# Editing a minibinder against a DUF2059 protein

The target is a DUF2059 domain-containing protein from an unclassified Psychrobacter.

Target sequence: MRSLLKTTALTATLIFGTSMLPAQAAEPTDASVLKLMQVMHMSETMDQMLGSQHDIVQPMIQAELSHAEMQDLTPAQKQQVAEIINRNVRDMLDKVRPQMVQLSHQGFIDASKKYYTQEEVDAQIEFYSSPVGQSIIEKQPEVMQDYMMTAMPEIMKAVDEQMRITLPAMKKELDAVIPPHNNAK

Starting binder: MTARDRRFIAFQEDALRRAPSPRLKRGILEFPIIDYLIFLAVDGAFDWLYDRRNRRHGRPPRPR

Folding the sequences together gives this model.
Amino acid sequence: MRSLLKTTALTATLIFGTSMLPAQAAEPTDASVLKLMQVMHMSETMDQMLGSQHDIVQPMIQAELSHAEMQDLTPAQKQQVAEIINRNVRDMLDKVRPQMVQLSHQGFIDASKKYYTQEEVDAQIEFYSSPVGQSIIEKQPEVMQDYMMTAMPEIMKAVDEQMRITLPAMKKELDAVIPPHNNAK
Amino acid sequence: MTARDRRFIAFQEDALRRAPSPRLKRGILEFPIIDYLIFLAVDGAFDWLYDRRNRRHGRPPRPR
């Protein structure tokens, strides 16, 4: 318990320090990136989105069928149109789902190995495994939705208003450099 | 921005609003290619239906 324990701890520290400080920093293992994906619930999130296809699609179908162009369809015809479109979207997603899942997983692994070190992946795993990390994962979509529903419309309105000023002013400047050909009469 | 782009944004916003769980909202935000595939299939089907009906009635096609 002795000096052997102290020597082992110091030796382990030097060995770890030397091994963990190469000029290039260690590339993450595939297993560590898969663990990161697992604690972030990436696969479960994709699966829930794909499994919710009907609930995502139906409101759009019903909104389109409510337009004036569709009002000479009978209720039975509208129901058949909705069933046909929903079935074909579901079938298309089912056919591509295995490839979509595999490519998303492999793409995340490849990109993570390209940009992160092993130390950075390990830190992310530790953080996201914690109760606070899980809480943040669950809250981020709410934060983003609130931003998109409050700030983004105001930004888009301001951009639209300014474009009504900017585009004519820019056209006048461009016409001075490159005069219009066709209407010189 | 095209009319299709505006319809896609409206589709995403409505899907987010209706999503019953944070995990589904996360899916909509983090997998936009899936949103877009669903949107293209539905929007394309209705583009085709609108085009046939508008031509029959002498109306212009809907904006793209």

Every structure and binding effect described here is computed, not measured.

## 1. What do R18I, V42L and L49D do to the starting binder?

Prediction: The modelled interface deteriorates, so the starting design remains the incumbent, the best so far.

In binder helix 1, I18 keeps arginine's contact with target P59 and adds M60. In helix 3, L42 holds target V57 but loses M60 and I85, while D49 puts a negative charge near target E64. Lost packing and repulsion could both contribute.

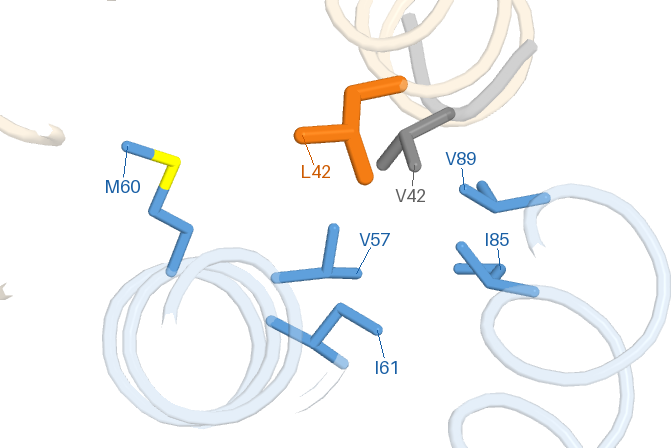
V42L near target V57, M60 and I85, with the old side chain gray, the new one orange and target residues blue. Only one of the repeated predictions is pictured each time, with dashes for its possible hydrogen bonds; the text counts only contacts that most of the models share.

## 2. How does F11I play out in helix 1?

Prediction: The modelled interface deteriorates sharply, and F11 stays.

Phenylalanine lies against target I56 and M60, whereas isoleucine reaches only M60. Binder contacts with target V89 and V57 also disappear. This greasy patch probably needs the ring's size and reach.

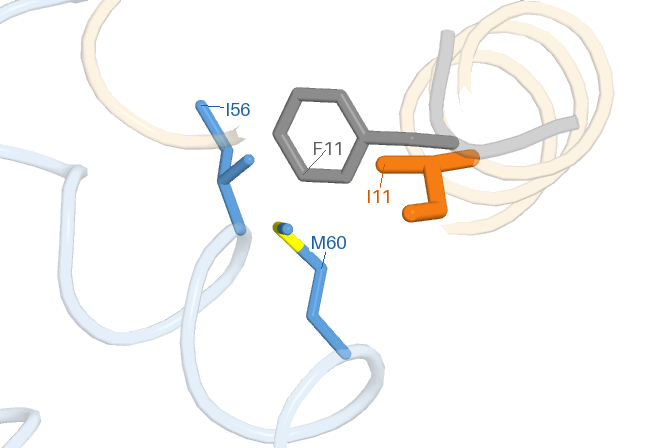
F11I beside target I56 and M60.

## 3. What happens with R62K in the binder's tail?

Prediction: Little changes, and the incumbent stands.

R62 forms a salt bridge with target E64, while lysine only grazes E69. Binder R64 takes over the bridge, which may explain the tolerance.

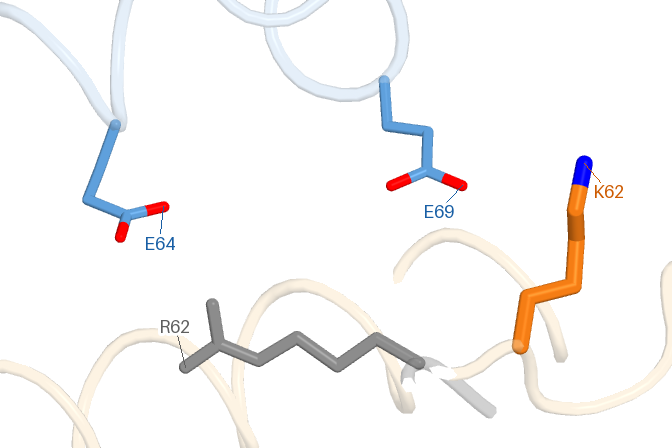
R62K with target E64 and E69.

## 4. What does L49K do in helix 3?

Prediction: The modelled interface deteriorates, so the edit is dropped.

Leucine brushes target M70 and V81, and lysine only M70. Contacts with target I137, M46 and V57 vanish elsewhere. A charge may sit poorly beside these nonpolar residues, which would also fit L49D.

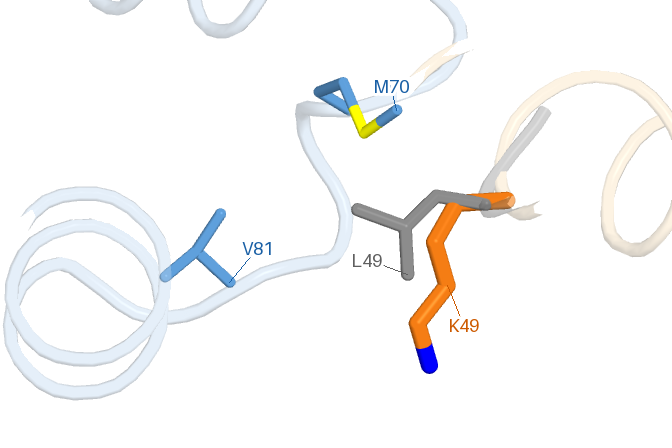
L49K near target M70 and V81.

## 5. What comes of combining R23L, Y50R and R53A?

Prediction: The modelled interface holds about level, and none is kept.

In helix 2, L23 preserves the contacts with target E44, T45 and Q48. In helix 3, R50 trades tyrosine's hydrogen bonds to target E64 and H67 for an E64 salt bridge. A53 gives up target M70 and the D72 salt bridge, touching E69 instead. Gains and losses may cancel.

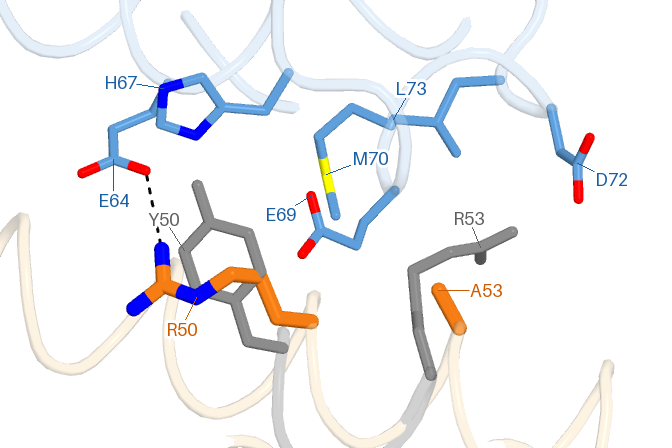
Y50R and R53A with target E64, H67, E69, M70 and D72.

## 6. How does the binder fare with P22L, L29I and Y50H?

Prediction: A steep deterioration of the modelled interface rules out this set.

In the incumbent's helix 2, P22 skims target E138, P141 and E142, and L29 rests against P141 and M144. Y50 hydrogen-bonds to target E64 and H67. The edited binder cannot be placed reliably, so contacts cannot explain the result.

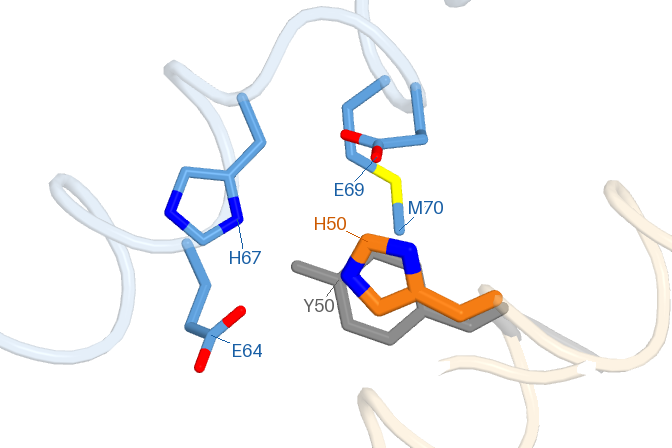
Y50H with target E64, H67, E69 and M70.

## 7. What follows from I38M in helix 3?

Prediction: The modelled interface improves, and I38M joins the incumbent.

Isoleucine touches target V89 and L93. Methionine gives up V89 but keeps L93 and reaches Q53, I56 and V57. Binder F11 also gains target V57, and binder V42 gains I61. A longer, flexible side chain seems to fill this largely hydrophobic site better.

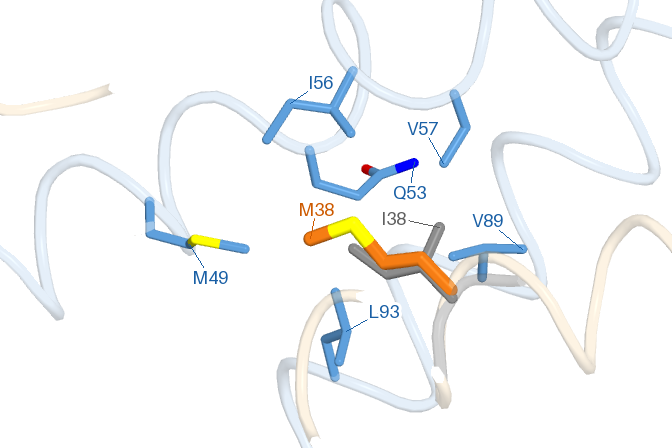
I38M among target Q53, I56, V57, V89 and L93.

## 8. Where do L16Y, R26M and F46R lead?

Prediction: Together they make the modelled interface deteriorate, and all are dropped.

In helix 1, Y16 loses target M148 and hydrogen-bonds to the P141 backbone instead of Q145. In helix 2, M26 loses arginine's hydrogen bonds to target T45 and the M40 backbone. In helix 3, R46 gains an E64 salt bridge but abandons target I61, L65, M70 and I85. That lost hydrophobic contact is a plausible cost, though no edit is isolated.

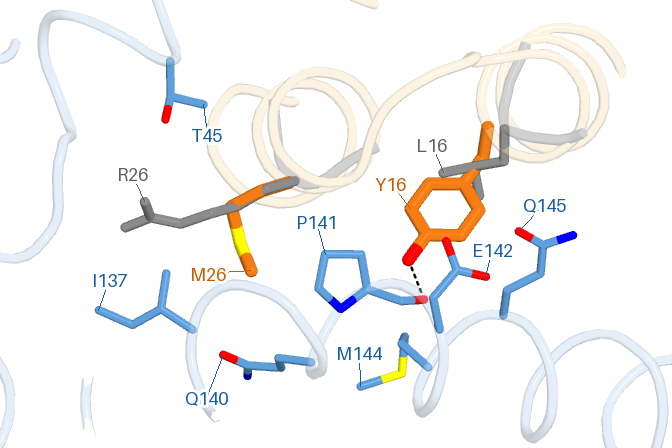
R26M and L16Y with target T45, I137, P141 and Q145.

## 9. What is the effect of H57N, late in helix 3?

Prediction: The outcome is essentially unchanged, and H57 stays.

Histidine only grazes target D72, and asparagine makes no lasting contact. There is apparently little to lose here in this design.

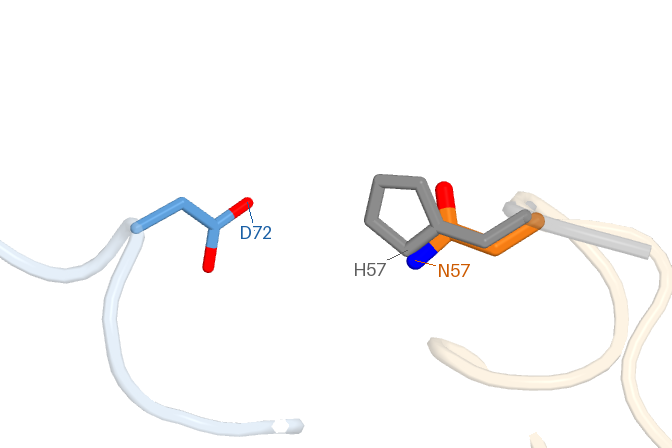
H57N near target D72.

## 10. What do R17H, R23Y and F31T do together?

Prediction: The modelled interface deteriorates badly, leaving the incumbent in place.

Position 17, in helix 1, stays marginal near target Q145. Y23 leaves target E44, T45 and Q48 to hydrogen-bond with H41. In the loop after helix 2, T31 loses phenylalanine's contacts with target T45 and M46. Binder R26 also loses target I137 and P141, so helix 2 may be less well seated.

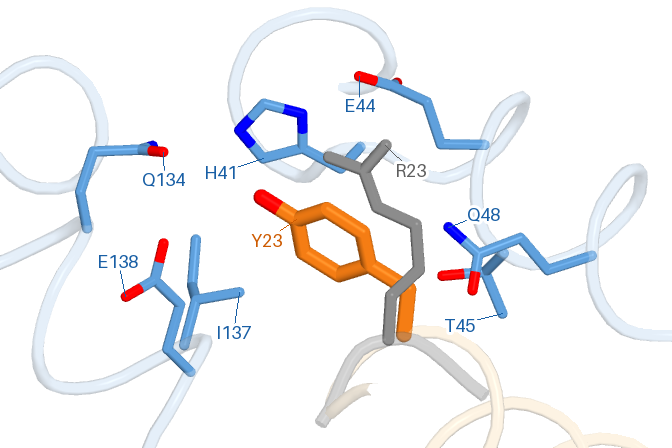
R23Y with target H41, E44, T45 and Q48.

## 11. What about E13R in helix 1?

Prediction: The modelled interface is about the same, so E13 remains.

Both side chains lie against target M149, and arginine adds a hydrogen bond to the M148 backbone. Charge seems to matter little here, and the extra bond brings no clear benefit.

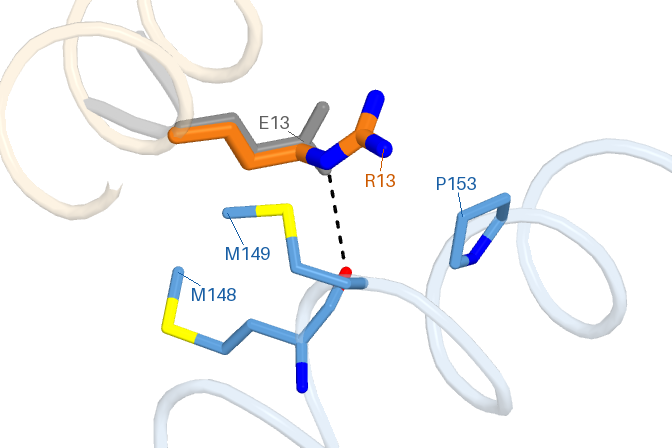
E13R beside target M148 and M149.

## 12. How do L24G, F39V and F46Y turn out?

Prediction: This set is discarded after a large deterioration in the modelled interface.

In helix 2, glycine removes the side chain that meets target Q48, M49 and S52. In helix 3, V39 retains target M60, while Y46 hydrogen-bonds to H67 but loses I61, L65 and I85. Its hydroxyl may draw the ring out of the hydrophobic pocket, though the edits' effects cannot be separated.

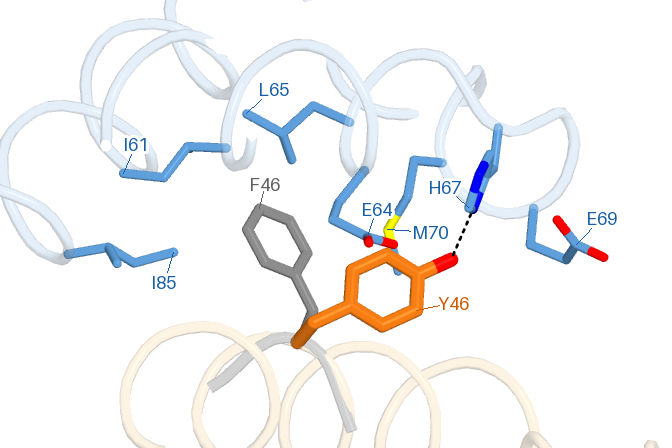
F46Y with target I61, L65, H67, M70 and I85.

## 13. What changes with F31N, D35L and R53L?

Prediction: The modelled interface improves, and all three enter the incumbent.

N31 swaps target T45 and M46 for M49. In helix 3, L35 settles against M49, which aspartate only brushed. L53 keeps target M70 and L73 while losing the D72 salt bridge, and binder H57 now hydrogen-bonds to D72. Leucines plausibly suit these nonpolar neighbours better than charged residues do, but the credit belongs to the set.

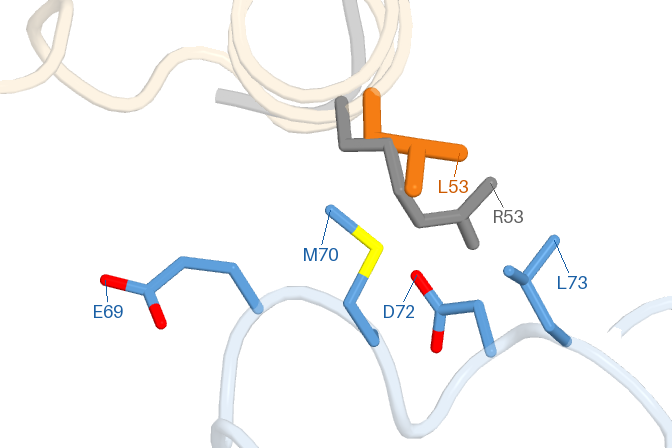
R53L with target M70, D72 and L73.

## 14. How does L35W fare?

Prediction: The modelled interface deteriorates, and leucine is retained.

Tryptophan keeps target M49 and adds I56, but binder F11 loses target V57. The bulky ring may disturb neighbouring packing, outweighing its new contact.

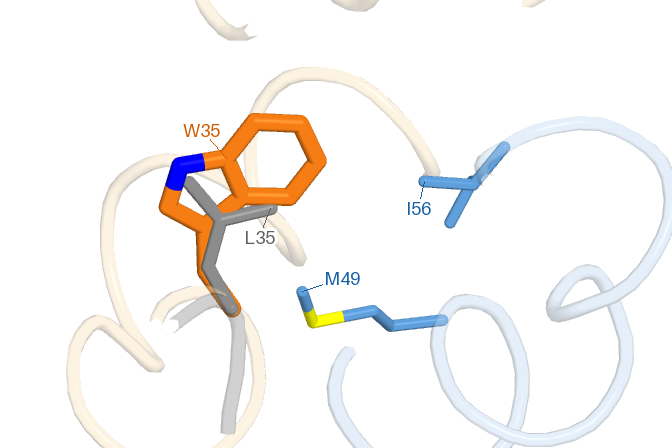
L35W beside target M49 and I56.

## 15. What results from L24N, K25Q and V42L?

Prediction: With these edits the modelled interface deteriorates, so the incumbent stands.

N24 hydrogen-bonds to target S52 but loses M49. Its helix 2 neighbour Q25 keeps the hydrogen bond to target Q145 but leaves E142. L42 loses target I85, as in trial 1. Reduced nonpolar contact may be responsible, though V42L is never tested alone.

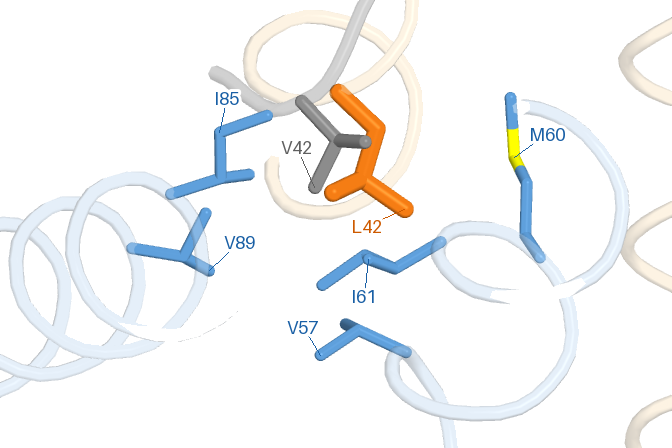
V42L among target V57, M60, I61 and I85.

## 16. What does R17L do in helix 1?

Prediction: There is no real shift, and R17 stays.

Arginine skims target Q145 and M149, while leucine makes firmer contact with M149. Elsewhere, binder R26 regains its hydrogen bond to target T45 and binder P22 loses E138. Position 17 seems peripheral.

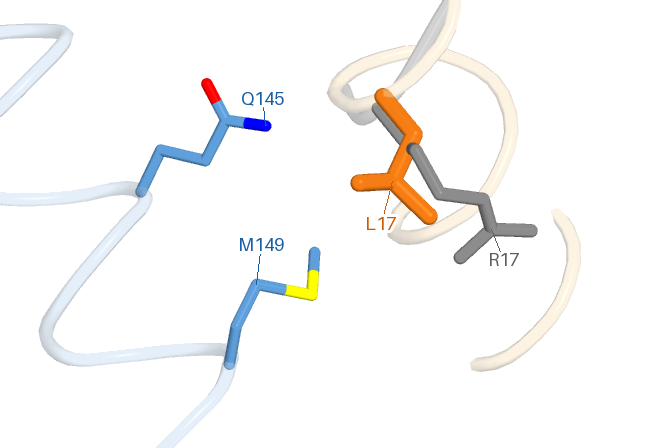
R17L near target Q145 and M149.

## What this target wants from a binder

The best design comes from trial 13 and carries F31N, D35L, I38M and R53L. Its modelled interface is confidently placed and far better than the starting one.

Final binder: MTARDRRFIAFQEDALRRAPSPRLKRGILENPIILYLMFLAVDGAFDWLYDRLNRRHGRPPRPR

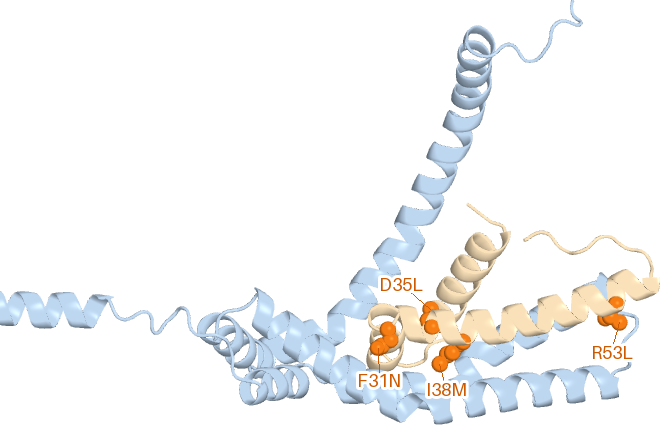
The final complex, with the target pale blue, the binder pale orange and changed side chains as orange spheres.

The predictions favor well-fitted hydrophobic side chains along helix 3. Binder I34 and L35 cover target M49, M38 spans I56, V57 and L93, and V42 and F46 meet I61 and I85, with L49 and L53 against M70. Helix 1 contributes F11 against target I56, V57 and M60. Single edits give the clearest support for phenylalanine at 11, methionine at 38 and leucine at 35 and 49.

In helix 2, the predictions favor keeping L24 against target M49 and L29 against P141 and M144, though this rests on combined edits. Polar links accompany the packing: binder K25 to target Q145, R26 to the M40 backbone, and Y50 to E64 and H67. Binder positions 13, 17, 57 and 62 tolerate the substitutions tried.

The predictions argue against shrinking F11, enlarging L35 to tryptophan or putting a charge at 49. More tentatively, they disfavor leucine at 42 and trading the nonpolar contacts of L24 or F46 for a hydrogen bond or salt bridge.